The target is a DUF1801 domain-containing protein from a Chloroflexota bacterium.

Target sequence: MDAEVDRLLIRHTPIVREIAARVRRLILEAMPGAVEQVDPPDGLIAYGTGPRLGEQVLAIAPHANHVNLQFADGVDLADPAGLLEGTGKRVRHVKSRTLEDAERPALGELIAQAVARRRTPGKGTAGNPSRRT

Starting antibody Fv, numbered sequentially along each chain: VH: QVQLLQGGAGLLKPSETLSLTCAVYGGSFGFYIWSWIRQPPGKGLEWIGEIDDDEDGNYNPSLESRISISVDTSKNQVFLRVRFVTAADTAVYFCSGGHFWLDEANALGIWGQGTMVTVSS VL: DIVMTQSPLSLPVTPGEPASISCRSSQSLLSDEGNNWLVWYLQKPGQAPHLLIYLASNRLSGVPGRFSGSGSGTDFTLKISRVEVEDVGVYYCMQSHGDPFTFGQGTKLEIK

Every structure and effect described here is a computed prediction, and none rests on a binding measurement.

What happens when the starting design, our first reference, has heavy-chain tyrosine 32 swapped to asparagine and light-chain leucine 55 to methionine?

Result: The pair is predicted to diminish binding. Heavy-chain Tyr32, in CDR-H1, hydrogen-bonds to target Asp42, whereas the shorter asparagine only grazes target Leu53. The methionine still rests against target Thr87, so the lost bond is the likelier cause.

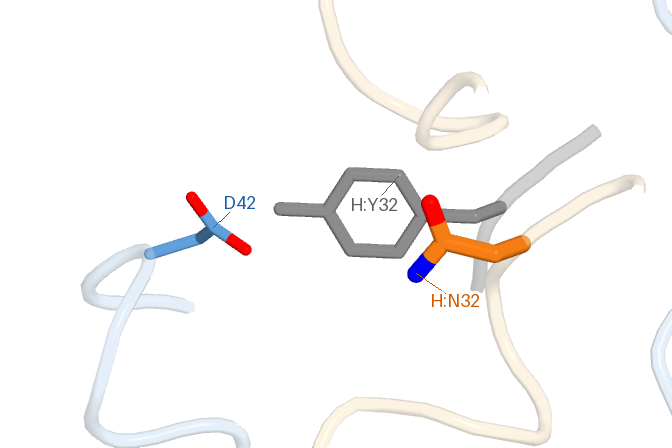
Heavy-chain tyrosine 32 to asparagine beside target Asp42, with the old side chain gray, the new one orange and the target blue. In every panel, a dashed line is a polar contact in that particular model; the description keeps to bonds found in a majority of the models.

How does a design fare with heavy-chain isoleucine 33 to valine and glycine 57 to asparagine?

Result: Predicted binding holds steady, and the reference stays. Val33 trades faint contact with target Leu53 and Ser130 for packing against target Asn128, while position 57, in CDR-H2, stays clear of the target. A new hydrogen bond from heavy-chain Asn106 to the target's Ser130 backbone brings no evident advantage.

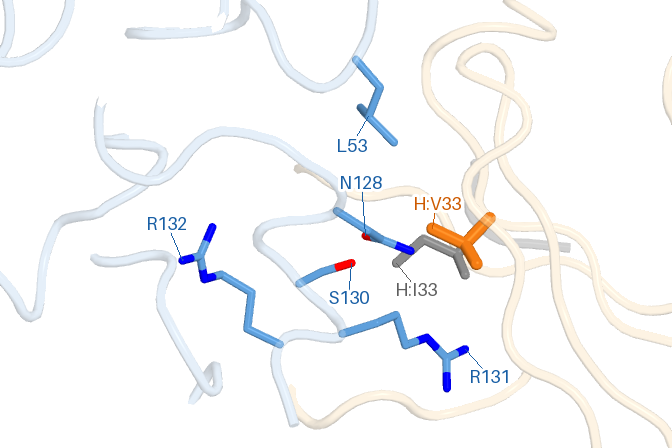
Heavy-chain isoleucine 33 to valine, near target Leu53, Asn128 and Ser130.

What about heavy-chain glycine 57 to threonine with phenylalanine 100 to valine?

Result: These swaps are predicted to diminish binding. In CDR-H3, the Phe100 ring lies against target Leu53, Ala72, Val91 and Ser130, but valine reaches only Leu53. Since position 57 again makes no lasting contact, the reduced packing probably explains the decline.

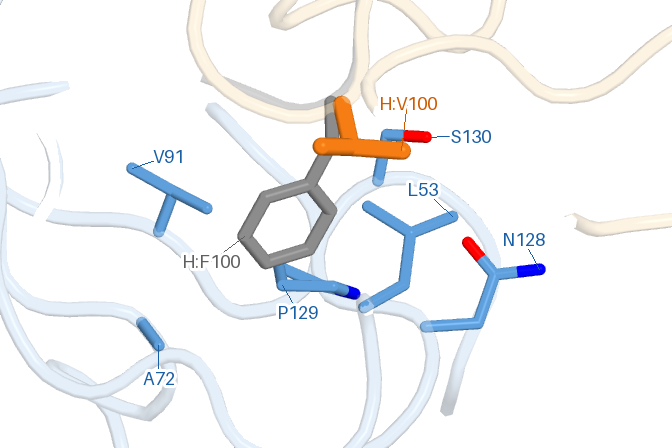
Heavy-chain phenylalanine 100 to valine, with target Leu53, Ala72, Val91 and Ser130.

What follows from heavy-chain aspartate 56 to glutamate and light-chain leucine 55 to phenylalanine?

Result: The combination is predicted to diminish binding. Glu56 brushes target Asn128 just as the aspartate does, Phe55 keeps the contact with target Thr87, and heavy-chain Glu104 even gains a hydrogen bond to that threonine. These contacts do not explain the loss.

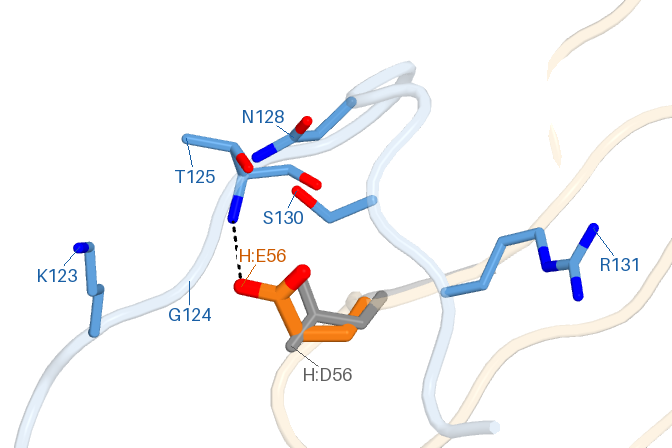
Heavy-chain aspartate 56 to glutamate, near target Asn128, Ser130 and Arg131.

What is the effect of heavy-chain aspartate 56 to threonine and glycine 57 to alanine?

Result: Binding is predicted to stay about level, so neither swap is kept. Thr56 skims target Ala126 and Gly127 in place of Asn128, Ala57 stays out of contact, and heavy-chain Asp53 adds a backbone hydrogen bond to target Arg52. The charge at position 56 seems dispensable in this reference.

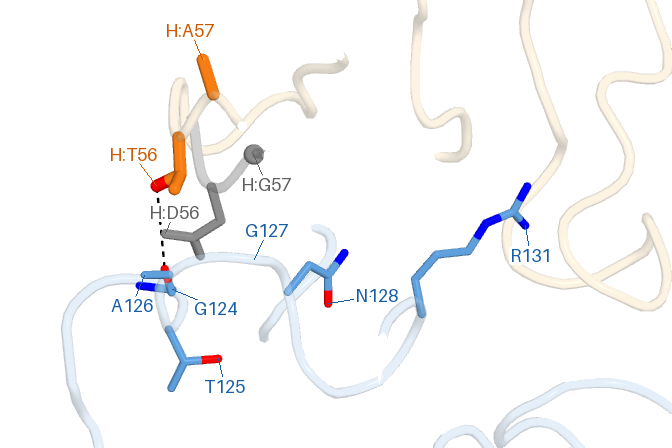
Heavy-chain aspartate 56 to threonine and glycine 57 to alanine, near target Ala126, Gly127 and Asn128.

How does the complex respond to heavy-chain aspartate 56 to tyrosine and phenylalanine 100 to aspartate?

Result: This design is predicted to diminish binding sharply. It cannot be placed reliably on the target, so its contacts are unknown. A short, charged side chain would plausibly be a poor match for target Leu53, Ala72 and Val91, though the bulky tyrosine may also contribute.

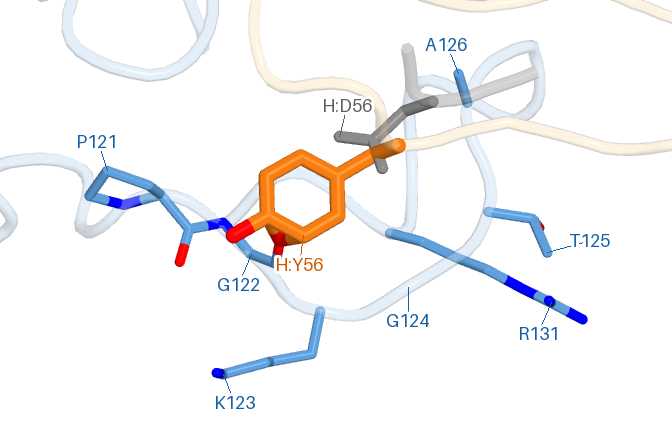
Heavy-chain aspartate 56 to tyrosine, with the target's Pro121 to Ala126 stretch and Arg131.

What comes of heavy-chain aspartate 56 to glycine and aspartate 103 to asparagine?

Result: Predicted binding is essentially unchanged, and the reference remains. Gly56 lightly meets target Gly124 and Ala126, while Asn103, in CDR-H3, settles against target Gly88, which the aspartate only brushes. Heavy-chain Phe31 and Trp101 gain contact with target Gln56, but heavy-chain Asp53 loses its packing with target Arg52, perhaps offsetting the gains.

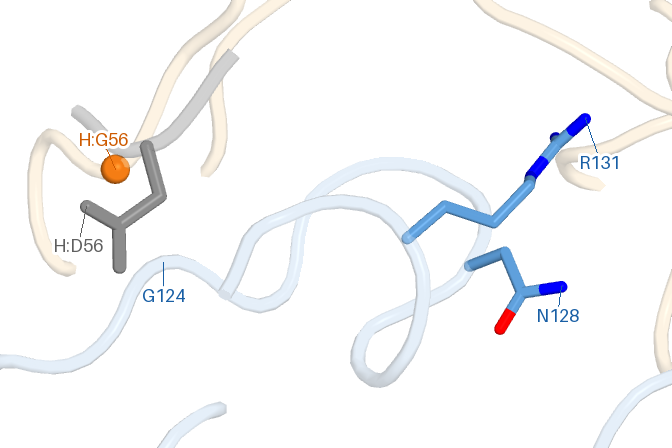
Heavy-chain aspartate 56 to glycine, near target Gly124, Asn128 and Arg131.

What if heavy-chain phenylalanine 31 goes to valine and tryptophan 101 to lysine?

Result: Together they are predicted to diminish binding greatly, and no dependable binding arrangement emerges. In the reference, Phe31 covers target Gln37, Asp39, Leu44 and Ala46. Trp101 spreads across a largely nonpolar patch including target Leu44, Leu58, Ala59, Phe71 and Val91, and its backbone hydrogen-bonds to target Gln70. A small valine and a charged lysine probably cannot replace these broad rings, though their separate costs are unknown.

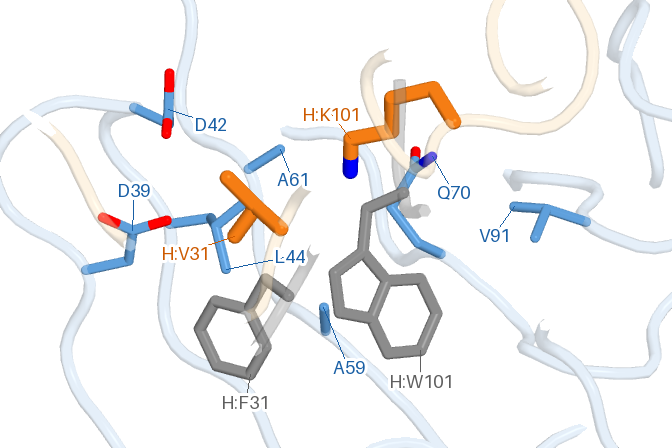
Heavy-chain tryptophan 101 to lysine and phenylalanine 31 to valine, laid onto the reference's pose near target Asp39, Leu44, Ala59 and Gln70.

How do light-chain tryptophan 37 to phenylalanine, proline 100 to leucine and phenylalanine 101 to leucine play out?

Result: The trio is predicted to boost binding, and this design becomes the reference. Phe37, in CDR-L1, keeps target Lys89 but lets go of Gly88. In CDR-L3, position 100 makes no lasting contact before or after, and Leu101 gives up target Arg132.

The benefit may be indirect. Heavy-chain Asp56 now forms a salt bridge with target Arg132, heavy-chain Glu104 hydrogen-bonds to target Thr87, and the light-chain Gly98 backbone bonds to target Lys89. Meanwhile, heavy-chain His99 loses its bond to target Asp39. No single swap can be credited.

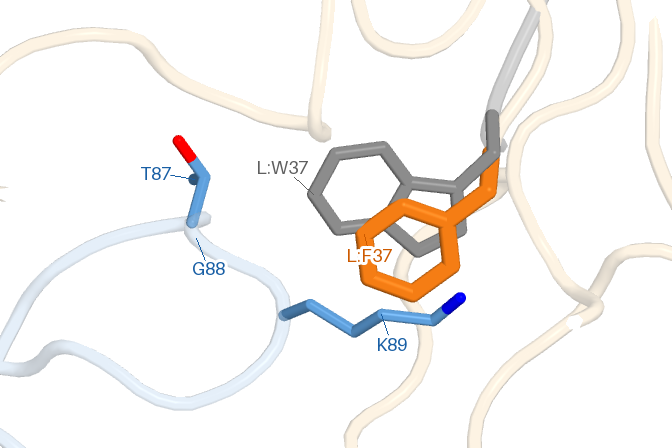
Light-chain tryptophan 37 to phenylalanine, beside target Thr87, Gly88 and Lys89.

What do heavy-chain tyrosine 32 to serine, aspartate 52 to glutamate and phenylalanine 100 to leucine do to this reference?

Result: They are predicted to diminish binding substantially. Ser32 lacks the hydrogen bond to target Asp42. Glu52 stays against target Leu53, while Leu100 meets target Leu53 and Gln56 but abandons Ala72, Val91 and Arg131. The antibody also moves, and heavy-chain Asp54 loses its salt bridge to target Arg52 and its bond to the target's Gly54 backbone. The damage appears spread across the heavy-chain loops.

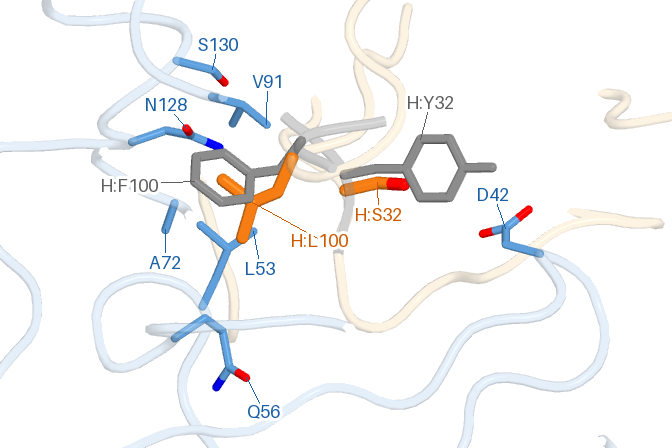
Heavy-chain phenylalanine 100 to leucine and tyrosine 32 to serine, with target Asp42, Leu53, Gln56, Ala72 and Val91.

Where do heavy-chain aspartate 56 to asparagine, phenylalanine 100 to proline and leucine 102 to glutamate lead?

Result: This set is predicted to diminish binding severely, leaving the antibody's placement uncertain. Asparagine cannot reproduce the salt bridge to target Arg132, proline removes a broad ring and constrains the CDR-H3 backbone, and glutamate puts a charge where leucine meets target Leu44. Any of these could contribute.

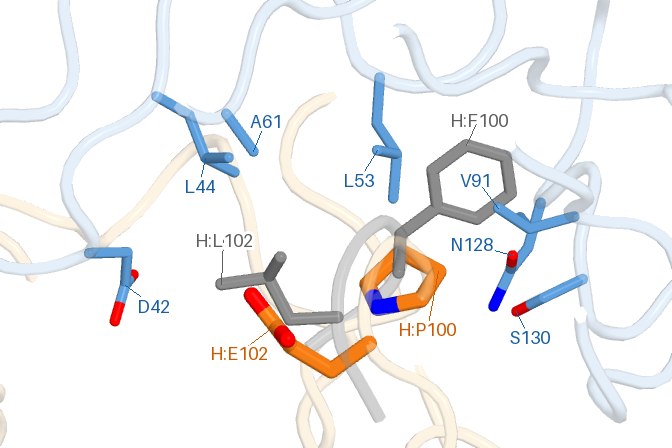
Heavy-chain phenylalanine 100 to proline and leucine 102 to glutamate, near target Asp42, Leu44, Leu53 and Val91.

What is the outcome of heavy-chain glycine 26 to lysine, serine 28 to asparagine and tyrosine 32 to valine?

Result: These CDR-H1 swaps are predicted to diminish binding by a wide margin. Lys26 loses glycine's faint contact with target Pro41, Asn28 touches target Asp39 without serine's hydrogen bond, and Val32 cannot bond to target Asp42. The antibody sits differently, parting heavy-chain Trp101 from target Phe71 and heavy-chain Leu102 from target Leu44. Well-placed hydroxyls seem to suit these target aspartates.

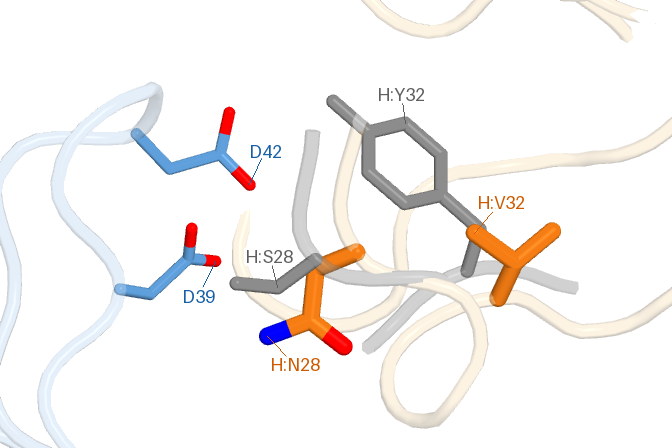
Heavy-chain serine 28 to asparagine and tyrosine 32 to valine, with target Asp39 and Asp42.

What happens with light-chain asparagine 35 to glutamine, glycine 98 to leucine and aspartate 99 to asparagine?

Result: The design is predicted to diminish binding. Gln35 retains target Thr87, but Leu98 loses the backbone hydrogen bond to target Lys89, and Asn99 drifts out of contact. Glycine's flexibility may be what permits that bond. As the antibody repositions, heavy-chain Asp56 and Glu104 lose their links to target Arg132 and Thr87, although heavy-chain His99 regains its bond to target Asp39.

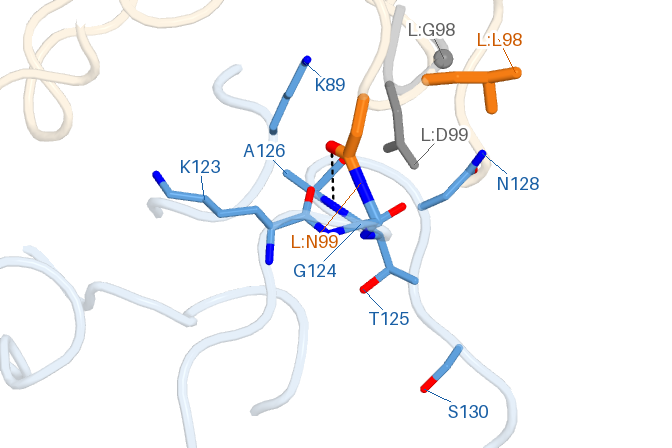
Light-chain aspartate 99 to asparagine and glycine 98 to leucine, near target Lys89 and Ser130.

How about heavy-chain glycine 30 to serine and aspartate 103 to glutamate?

Result: The pair is predicted to boost binding, and both swaps enter the reference. Ser30 only skims target Pro51 and Leu53. Glu103 hydrogen-bonds to target Thr87, plausibly because it reaches farther than aspartate, which has no lasting contact here. Light-chain Asn35 bonds to the backbone of the same threonine, and heavy-chain His99 recovers target Asp39. The gain comes despite heavy-chain Tyr32 losing its bond to target Asp42 and heavy-chain Asp56 its salt bridge.

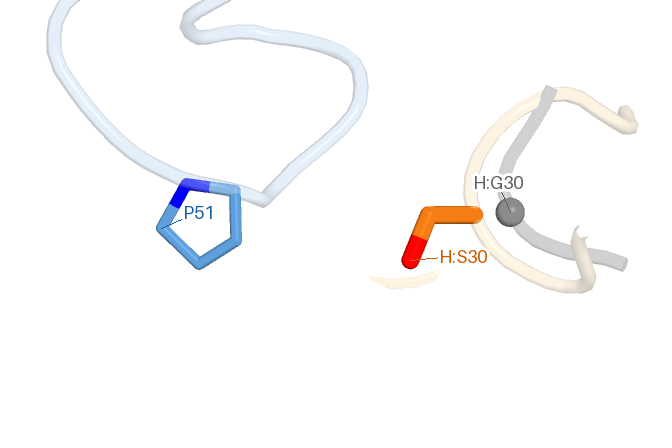
Heavy-chain glycine 30 to serine, beside target Pro51.

What results from heavy-chain histidine 99 to asparagine and phenylalanine 100 to arginine?

Result: These swaps are predicted to boost binding, giving a new reference. His99 hydrogen-bonds to target Asp39 and merely lies against Asp42, whereas the asparagine amide bonds to both. Arg100 gives up target Ala72, Val91 and Thr133, but stays against Leu53 and Arg132 and hydrogen-bonds to their backbones. Heavy-chain Ser30 also bonds to the target's Pro51 backbone. Arginine may combine reach and hydrogen-bond donors as the shorter replacements cannot, though its share of the gain is not isolated.

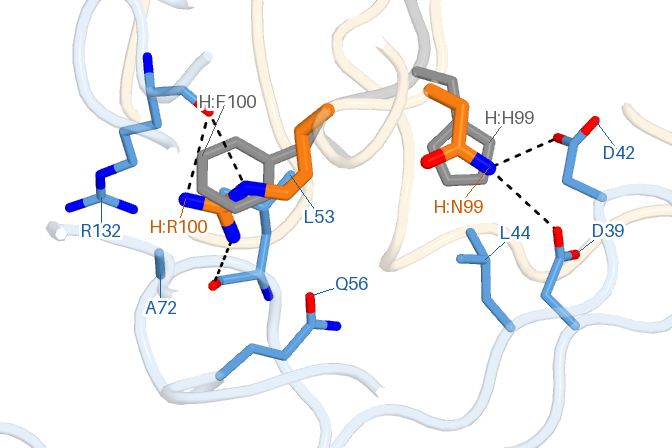
Heavy-chain phenylalanine 100 to arginine and histidine 99 to asparagine, with target Asp39, Asp42, Leu53 and Arg132.

How does a design with heavy-chain asparagine 99 to aspartate and light-chain phenylalanine 37 to serine compare?

Result: It is predicted to diminish binding. Asp99 replaces the hydrogen bonds to target Asp39 and Asp42 with a nearby negative charge that probably repels them. Ser37 also loses the ring's contact with target Lys89. A new bond from heavy-chain Tyr32 to target Asp39 apparently fails to compensate.

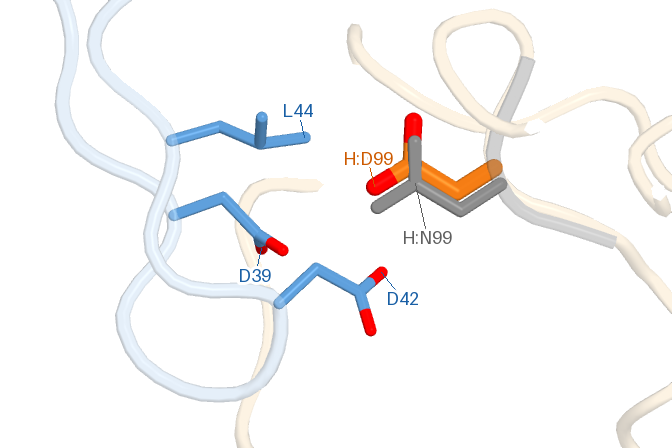
Heavy-chain asparagine 99 to aspartate, with target Asp39, Asp42 and Leu44.

What if heavy-chain tyrosine 32 goes to histidine and asparagine 99 to aspartate?

Result: This pairing is predicted to diminish binding, so the reference stands. Tyr32 bonds to target Asp42 in this reference, but histidine only grazes it. Asp99 again sits close to target Asp39 and Asp42. Both designs carrying it decline, which supports charge repulsion, though each includes another swap.

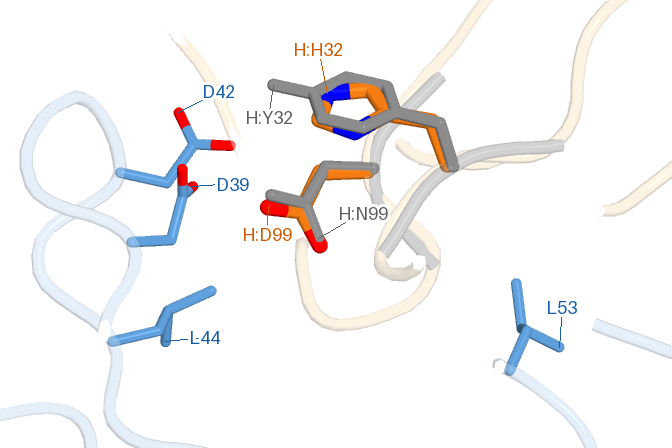
Heavy-chain asparagine 99 to aspartate and tyrosine 32 to histidine, near target Asp39, Asp42 and Leu53.

The best design overall is the reference established by heavy-chain histidine 99 to asparagine and phenylalanine 100 to arginine. It also carries heavy-chain Ser30 and Glu103, and light-chain Phe37, Leu100 and Leu101. Its interface is modelled with confidence, and it is predicted to bind far better than the starting design.

Final sequence: VH: QVQLLQGGAGLLKPSETLSLTCAVYGGSFSFYIWSWIRQPPGKGLEWIGEIDDDEDGNYNPSLESRISISVDTSKNQVFLRVRFVTAADTAVYFCSGGNRWLEEANALGIWGQGTMVTVSS VL: DIVMTQSPLSLPVTPGEPASISCRSSQSLLSDEGNNFLVWYLQKPGQAPHLLIYLASNRLSGVPGRFSGSGSGTDFTLKISRVEVEDVGVYYCMQSHGDLLTFGQGTKLEIK

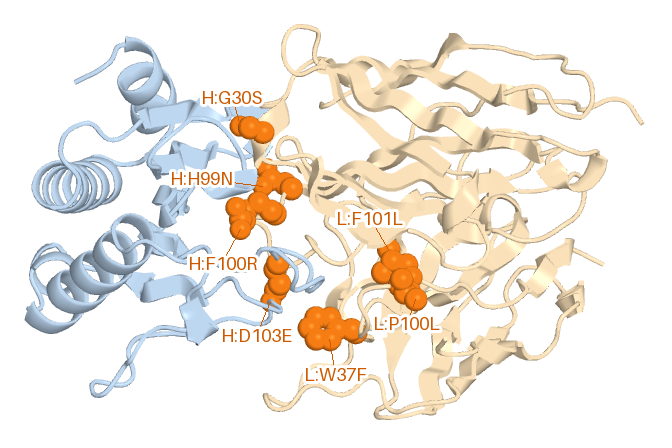
The whole final complex, with the target pale blue, the binder pale orange and side chains that differ from the start as orange spheres.

The predictions favor large aromatic side chains at heavy-chain 31 and 101, covering the target surface around Leu44, Ala46, Leu58 and Ala59. For target Asp39 and Asp42, they favor neutral hydrogen-bond donors: heavy-chain Ser28, Tyr32 and Asn99. Heavy-chain 100 does best with a long or broad side chain against target Leu53, with arginine also reaching the backbone.

Acidic residues appear well suited to the target's arginines, with heavy-chain Glu50 facing Arg131 and heavy-chain Asp52, Asp54 and Asp56 facing Arg132, although these pairings vary between designs. Target Thr87 is served by the reach of heavy-chain Glu103, and target Lys89 by light-chain Phe37 and the backbone of light-chain 96 to 98.

The predictions argue against a negative charge at heavy-chain 99, short side chains at heavy-chain 32 or 100, removing the heavy-chain Phe31 and Trp101 rings together, and bulk at light-chain 98. Since every design combines swaps, the firmest lessons are the recurring ones, at heavy-chain 32, 99 and 100.